Side-chain substitutions in a minibinder for methanesulfonate monooxygenase

The target is methanesulfonate monooxygenase from Ferrimicrobium: MRFGIFLPPFHDFADPRAVVELASSAESAGWDGIFLWDHMLSEPGFAVADAWITMAAIASKTEVLRIGAMVTPLARRRPWVLARQIASLDHLSSGRLIVGVGLGDDGWREFSSFGEKVNPKDRATQLDEALELLQLFATGEAVDFNGVEYQVHAPPFLPRPLQRPVPIWVAGRWPNRRPMERASRYQGFFPIFAAPEPLAMPELDDIEAITQHLPPTGPVYDLVVRYAMSSANEPIEEAARLAEAGVTWILENFGAFGPDFETIREIVAAGPAGRA

The starting design is a 93-residue minibinder: SDRREELKRRMEELYEANGGMSPGELMRRFRRIVREIFGDEEEVIRRLIQQMRDFIDFLSLTGDEDNDDEFRRRAFDPLIDRAADVVDEHLRQ

Co-folded model of the target and the binder:
Amino acid sequence: MRFGIFLPPFHDFADPRAVVELASSAESAGWDGIFLWDHMLSEPGFAVADAWITMAAIASKTEVLRIGAMVTPLARRRPWVLARQIASLDHLSSGRLIVGVGLGDDGWREFSSFGEKVNPKDRATQLDEALELLQLFATGEAVDFNGVEYQVHAPPFLPRPLQRPVPIWVAGRWPNRRPMERASRYQGFFPIFAAPEPLAMPELDDIEAITQHLPPTGPVYDLVVRYAMSSANEPIEEAARLAEAGVTWILENFGAFGPDFETIREIVAAGPAGRA
Amino acid sequence: SDRREELKRRMEELYEANGGMSPGELMRRFRRIVREIFGDEEEVIRRLIQQMRDFIDFLSLTGDEDNDDEFRRRAFDPLIDRAADVVDEHLRQ
Repeated sequence: MRFGIFLPPFHDFADPRAVVELASSAESAGWDGIFLWDHMLSEPGFAVADAWITMAAIASKTEVLRIGAMVTPLARRRPWVLARQIASLDHLSSGRLIVGVGLGDDGWREFSSFGEKVNPKDRATQLDEALELLQLFATGEAVDFNGVEYQVHAPPFLPRPLQRPVPIWVAGRWPNRRPMERASRYQGFFPIFAAPEPLAMPELDDIEAITQHLPPTGPVYDLVVRYAMSSANEPIEEAARLAEAGVTWILENFGAFGPDFETIREIVAAGPAGRA
Repeated sequence: SDRREELKRRMEELYEANGGMSPGELMRRFRRIVREIFGDEEEVIRRLIQQMRDFIDFLSLTGDEDNDDEFRRRAFDPLIDRAADVVDEHLRQ
């Protein structure tokens, strides 16, 4: 079982320097990773920090901590720009990058505000084609791709990432099947459960059902859940039950409107609550 | 209990109107609803507003290409029930 911290880019976290300090503390306290929400917009009036710039700063100040956006909506990224950033950040981090991807959502108007395609099926085509393009760019060979959304005829794309492959985790709303089918072709799945309290433990029956649709979880395939483990009554036992059900990562979830920054700093400094 | 049932009714109406509504618009309308029902009872209002913020946060993580209405319905029903529980707890005091 691995434990990460899971941070929004808003409020106190809109300062990348504060996030880097927290990442250094997390590494020193034995956390396995730091994961950032990737948003362009939030509620009106809220400042937003860029997740990929912040991750680059984290990478330069940490040595073993895994680093990822959870999740980057590929439908609002140019695949070749993102591929360049993936390769560069994977090298900067010495192979610690994890790429979390998803469809995004227009609730914050992150697509409609900028003339992006809003229709979910169009964005799903963009997501699938972008994922294929990321794989092709990672080979270091010339790319010839003719899709519905993208047409690419490019010379060799160098350098290649250090990791072969860079892990890709796909997010999806449980119980929807298509996100799990998509995730089964990559390196992990990040299910979002229909629970309005972001601090609630995932249902074990749901986890067991999810694993029926995935490759075997373990060293080469991740099942990633968010949970406020630091607030659990029996965190070590709960983590053990989640691990037995097939969970490989627990992301400590503070939510967008959770504890104040000083409380989060203390939780991080104490280390992962579920670690035996 | 009249205020509890009124809140549930207003939340259901809000859900039915929710399509195409921004998170900010949803929050603004919900804040109006709870102030109309509870007036200056700031503690219950604060708790209800926090639940709606948590719900909005939950919806912002990722979308889906299929079954979006079903997912929203399944997420919103527990929110209504929890809001009713907050009211019940408040009324006992």

The site on the target is built largely from loops. It offers aromatic and nonpolar surfaces (W37, W108, I192, F257), basic side chains (R173, R178, R182), acidic ones (E43, D105) and the backbone around G104 and G107. All structures and outcomes here are computed rather than measured, so real binding may differ. Each candidate is built from, and compared with, the best design so far, called the template.

Candidate 1. Problem: Is P23F expected to increase the binder's affinity for the target? Solution: Yes, a large increase is expected. The starting design has no reliable modelled pose, whereas F23, in helix 2, rests against the target's G107 and W108 and forms a backbone-to-backbone hydrogen bond with G107. Proline lacks an amide hydrogen, so the substitution probably helps by supplying both a backbone donor and an aromatic surface. This becomes the template.

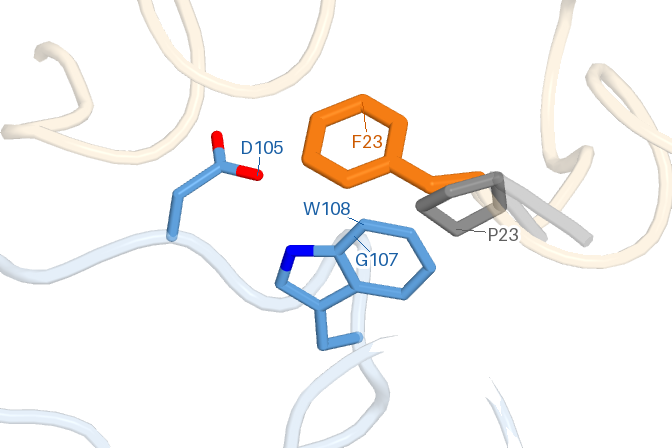
P23F beside target D105, G107 and W108, with the old side chain in gray, the new one in orange and target residues in blue. These views use one predicted model apiece and draw its polar contacts as dashes; the discussion ignores those that don't recur across predictions.

Candidate 2. Problem: What is the predicted impact of S22D on binding strength? Solution: Predicted binding strength increases. The loop serine lies against target R109, while aspartate only grazes R109 and G107. Attraction to the arginine may help, as may changes elsewhere: binder M27 now meets target E43, and binder D64 gains contact with target P179 and a hydrogen bond to the R173 backbone. S22D is carried forward.

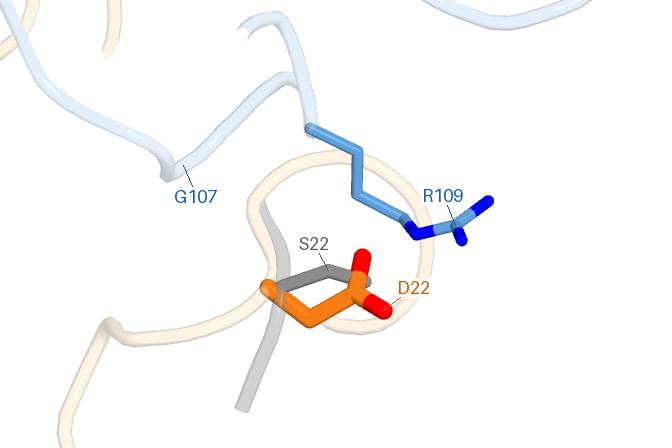
S22D with target G107 and R109.

Candidate 3. Problem: Hypothetically, would E65D make the design worse or better at binding? Solution: Worse, by prediction. The shorter acid keeps this loop position's salt bridge with target R182 and its packing against A124 and R178, but loses a backbone hydrogen bond to K121. Binder D66 and N67 also lose polar links to the target, suggesting that glutamate's reach keeps the whole loop seated. The template keeps E65.

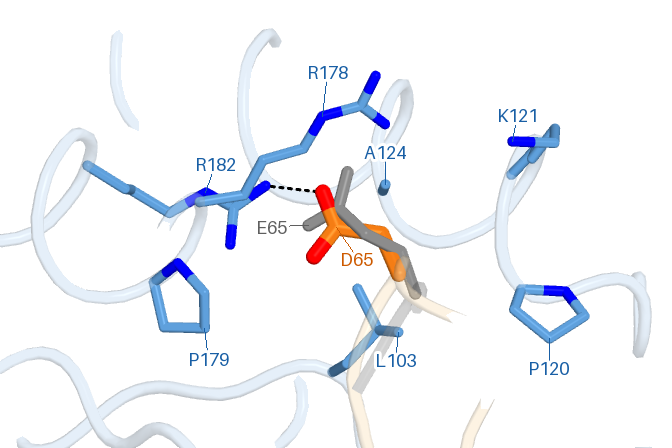
E65D among target K121, A124, R178 and R182.

Candidate 4. Problem: Could D66H cost the binder some of its modelled grip? Solution: Yes, the grip is predicted to loosen. In the same binder loop, D66 forms salt bridges with target K121 and R178 and a backbone hydrogen bond to N176. Histidine merely brushes R178, and being mostly neutral, it is probably a poor partner for this basic patch. D66 stays.

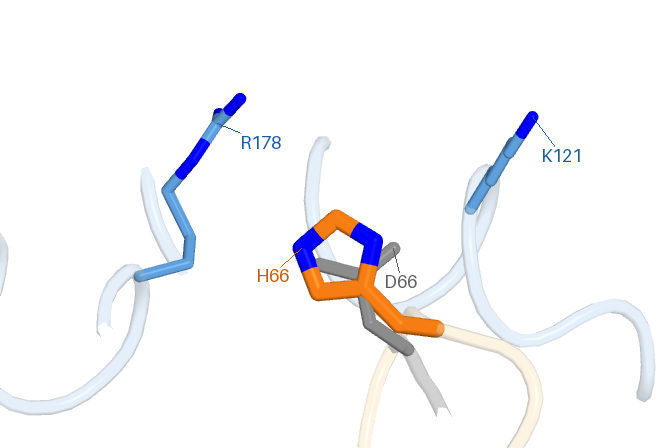
D66H with target K121 and R178.

Candidate 5. Problem: I need predicted binding at least as good as the template's. Does D54E/E65D clear that bar? Solution: No, it is expected to fall short. Binder D54, in helix 3, skims the target near A256 and F257, and glutamate there finds no lasting contact. Binder D65 keeps the salt bridge with target R182 but lets go of K121 and A124. E65D is unfavorable alone, so the role of D54E is unclear. Neither is kept.

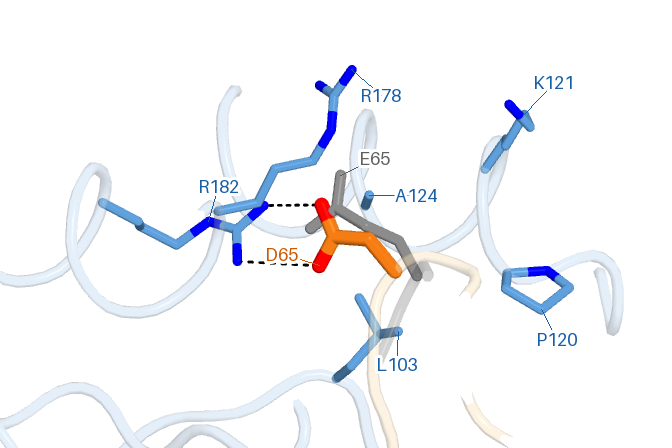
E65D near target K121, A124, R178 and R182.

Candidate 6. Problem: Is Q50I/S60W expected to raise affinity? Solution: No, a decrease is expected. Both positions lie in helix 3. Isoleucine still touches target F257 but cannot make glutamine's hydrogen bond to its backbone. Tryptophan replaces a scarcely engaged serine, pressing against target residues including W37, H39 and W108 and hydrogen bonding to H39 and E110. The lost bond or crowding by the large ring could be responsible, but the pair cannot tell us which. The template is unchanged.

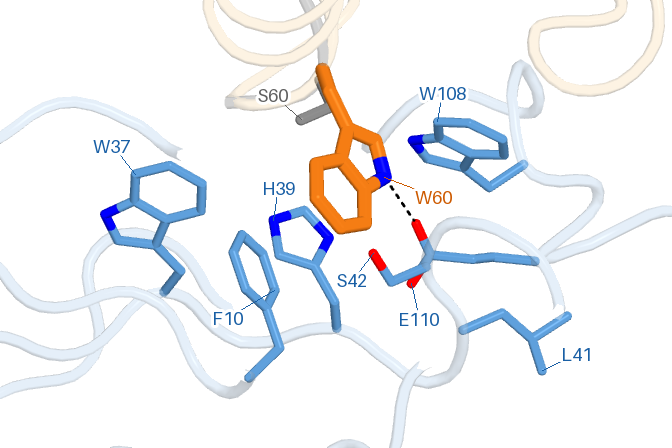
S60W among target F10, W37, H39, W108 and E110.

Candidate 7. Problem: How does D64A affect computed binding strength? Solution: It is predicted to fall sharply. The loop aspartate hydrogen bonds to target N176 and the R173 backbone, and nestles against P179. Alanine makes only faint contact, and binder E65 and D66 lose backbone hydrogen bonds to the target too. A polar side chain here seems to help organize the loop, and the template retains D64.

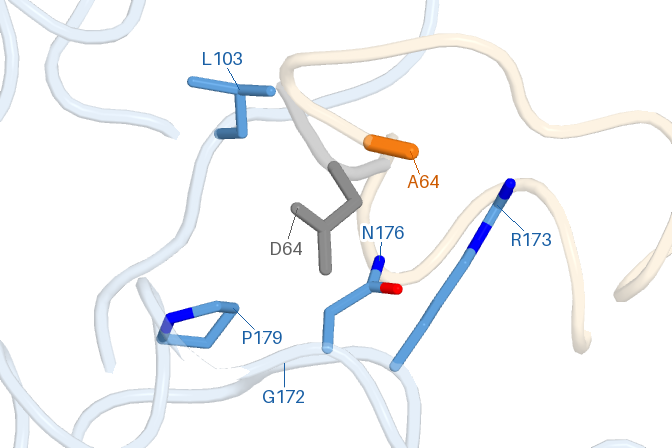
D64A with target R173, N176 and P179.

Candidate 8. Problem: Would I56V make modelled binding worse or better? Solution: Neither, as the prediction is about the same. Both side chains sit against target W108 from helix 3. Valine is also branched and nonpolar, and isoleucine's extra carbon appears to add little. The template keeps I56.

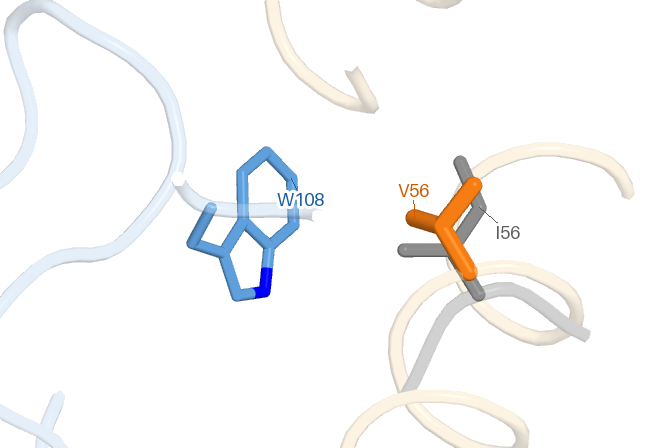
I56V beside target W108.

Candidate 9. Problem: Could D64E weaken the predicted hold on the target? Solution: Yes, the modelled hold loosens. Glutamate preserves the hydrogen bonds to target R173 and N176 and the contact with P179, so its own contacts do not explain the drop. Binder E65 does lose its backbone hydrogen bond to target K121, perhaps because the longer neighbor shifts the loop. The substitution is dropped.

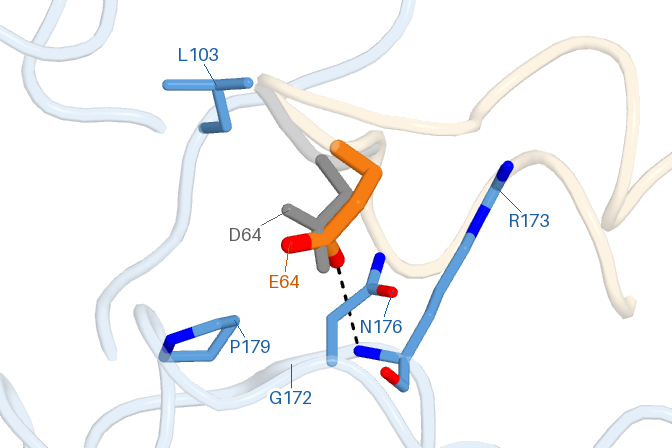
D64E with target R173, N176 and P179.

Candidate 10. Problem: Is D64S predicted to bind at least as well as the template? Solution: Yes, it is expected to roughly match it. Of aspartate's contacts, serine keeps only the hydrogen bond to target N176. Binder D66 and N67 lose their bonds to that residue, while binder D68 sheds a close approach to the like-charged target D105. Taken with alanine and glutamate, this suggests that being short and polar matters more here than charge. With no clear gain, D64 remains.

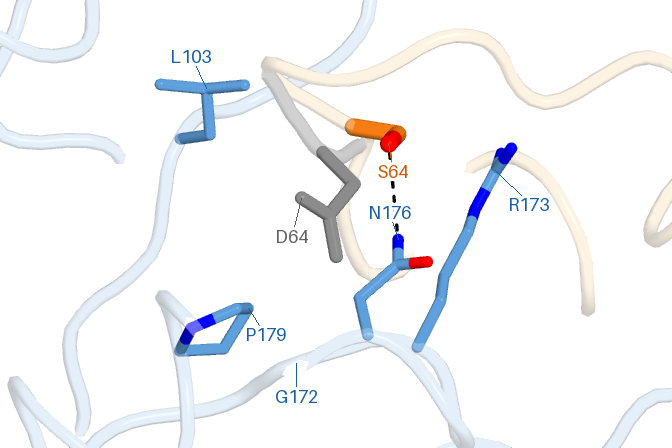
D64S with target R173, N176 and P179.

Candidate 11. Problem: Should we expect D66K to increase affinity? Solution: No, a large decrease is expected. The binder can no longer be placed reliably on the target. Lysine puts a positive charge where aspartate pairs with target K121 and R178, and repulsion would explain why it fares even worse than histidine. The template stands.

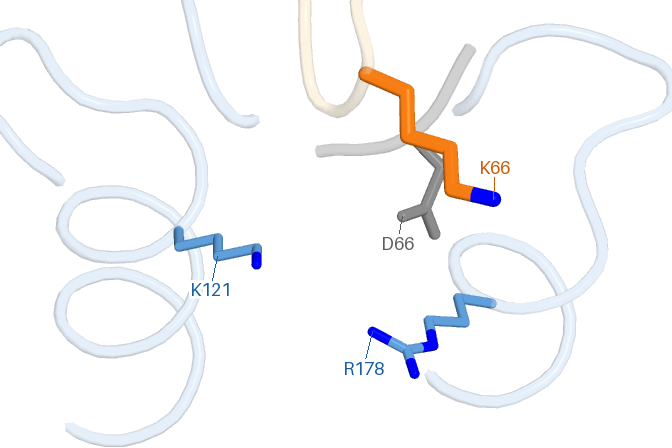
D66K with target K121 and R178.

Candidate 12. Problem: What does M21R/F58L do to predicted binding strength? Solution: Computed binding strength increases. Binder loop position 21 stays peripheral, with methionine grazing target G107 and arginine grazing D106 as well. In helix 3, leucine keeps phenylalanine's contacts with target I192 and A194 but gives up F193, P198 and R226. Binder Q50 also loses its hydrogen bond to target F257. The contacts do not readily explain the gain, and neither substitution can be credited alone. Both enter the template.

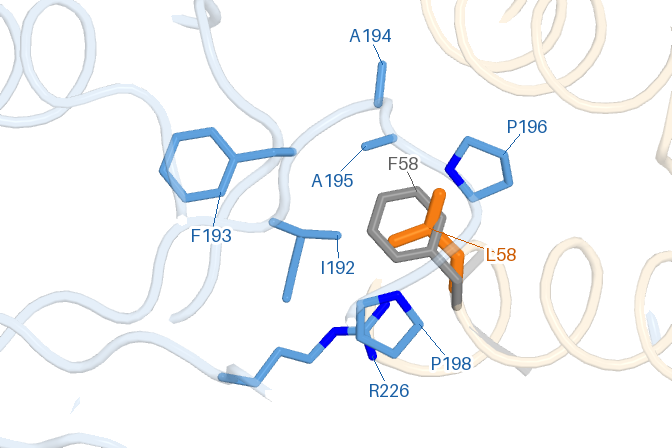
F58L among target I192, F193, A194, P198 and R226.

Candidate 13. Problem: Hypothetically, would I56W/G63Q leave binding better or worse? Solution: Worse, as modelled. Tryptophan contacts target W108, just as isoleucine does. At binder loop position 63, glutamine retains glycine's backbone hydrogen bond with target G104, adds a hydrogen bond to R123 and leans on D105, P120 and R173. Added bulk at either position may outweigh these new contacts. Neither substitution is carried forward.

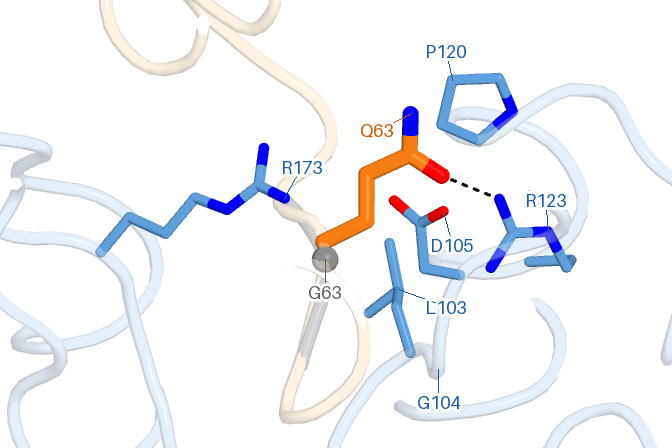
G63Q among target G104, D105, P120, R123 and R173.

Candidate 14. Problem: Could R31M/E65I cost the binder some of its computed grip? Solution: Yes, the predicted grip loosens greatly. No dependable pose emerges for this candidate. In the template, R31 in helix 2 forms a salt bridge with target E43, and binder E65 pairs with target R178 and R182. Nonpolar replacements can make none of these bridges, which is the likely cause, though each one's share is unknown. Both charged residues stay.

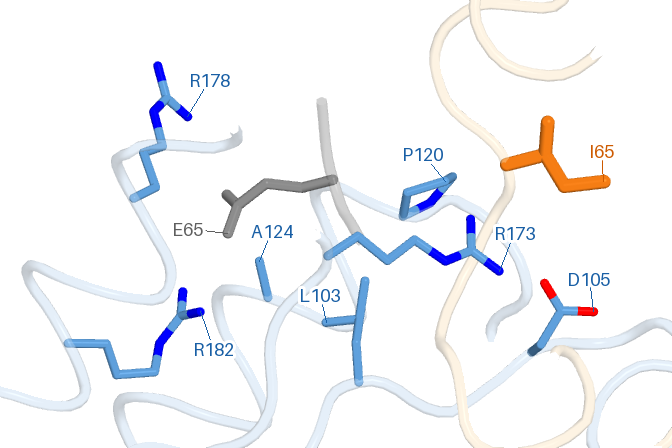
E65I overlaid on the template's pose, near target P120, A124, R178 and R182.

Candidate 15. Problem: If the bar is the template's predicted affinity, does G63W clear it? Solution: No, it is predicted to fall far short. Tryptophan spreads over target L103, P120 and R173 and hydrogen bonds to D105. However, the backbone bond with target G104 disappears, as does the bond from binder T62 to the target's L103 backbone. Glycine probably allows a close approach that a bulky ring prevents, and G63 is retained.

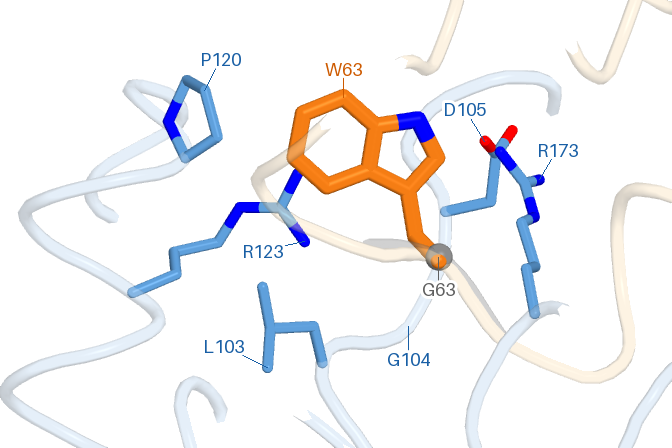
G63W among target L103, G104, D105, P120 and R173.

Candidate 16. Problem: Is F23L/D57P expected to improve affinity? Solution: No, a decrease is expected. Leucine preserves phenylalanine's contacts with target G107 and W108, and proline, like aspartate, touches target W37 while adding A256. Elsewhere, binder L58 and R74 lose contact with target I192 and A194, respectively. Proline may distort helix 3, although a cost from losing the aromatic ring cannot be excluded. Neither is adopted.

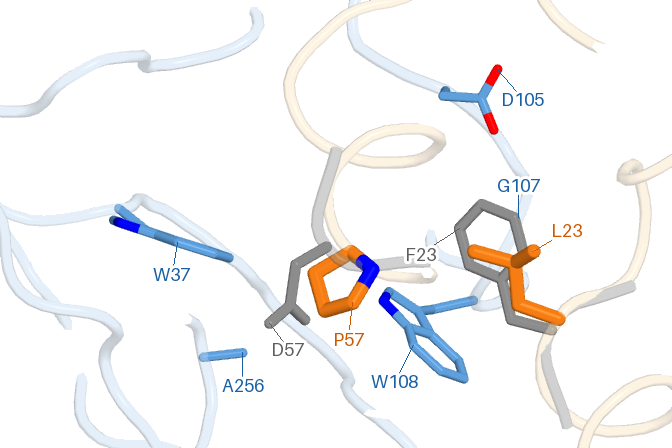
F23L/D57P with target W37, G107, W108 and A256.

The best design overall is candidate 12, which carries M21R/S22D/P23F/F58L and is predicted to bind far better than the start: SDRREELKRRMEELYEANGGRDFGELMRRFRRIVREIFGDEEEVIRRLIQQMRDFIDLLSLTGDEDNDDEFRRRAFDPLIDRAADVVDEHLRQ

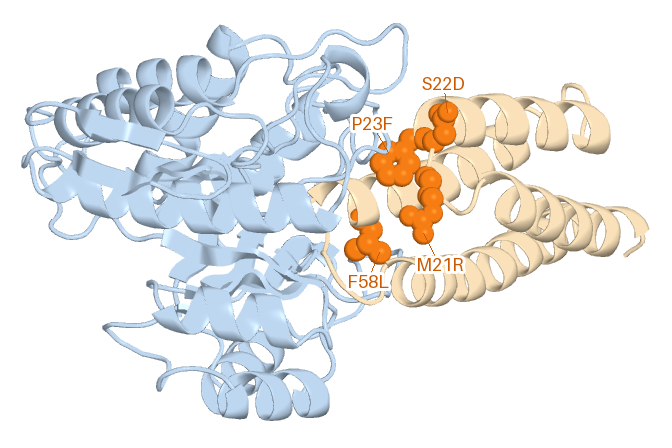
The whole final complex, with the target in pale blue, the binder in pale orange and side chains that differ from the start as orange spheres.

For this target, the predictions favor a binder with a nonpolar residue at position 23, such as phenylalanine, that covers target W108 and bonds through its backbone to G107. Isoleucine or valine suits position 56. Aspartate is preferred to serine at 22, and R21 with L58 is favored as a pair.

The binder loop from 62 to 67 carries much of the polar interface. It does best with glycine at 63 against the target backbone, a short hydrogen-bonding residue (aspartate or serine) at 64, and glutamate at 65 and aspartate at 66 facing the target's basic patch. The predictions argue against bulk at 63, alanine or glutamate at 64, a shorter acid at 65, and removing or reversing the charge at 66. Less directly, they also discourage proline in helix 3 and nonpolar replacements for salt-bridging residues.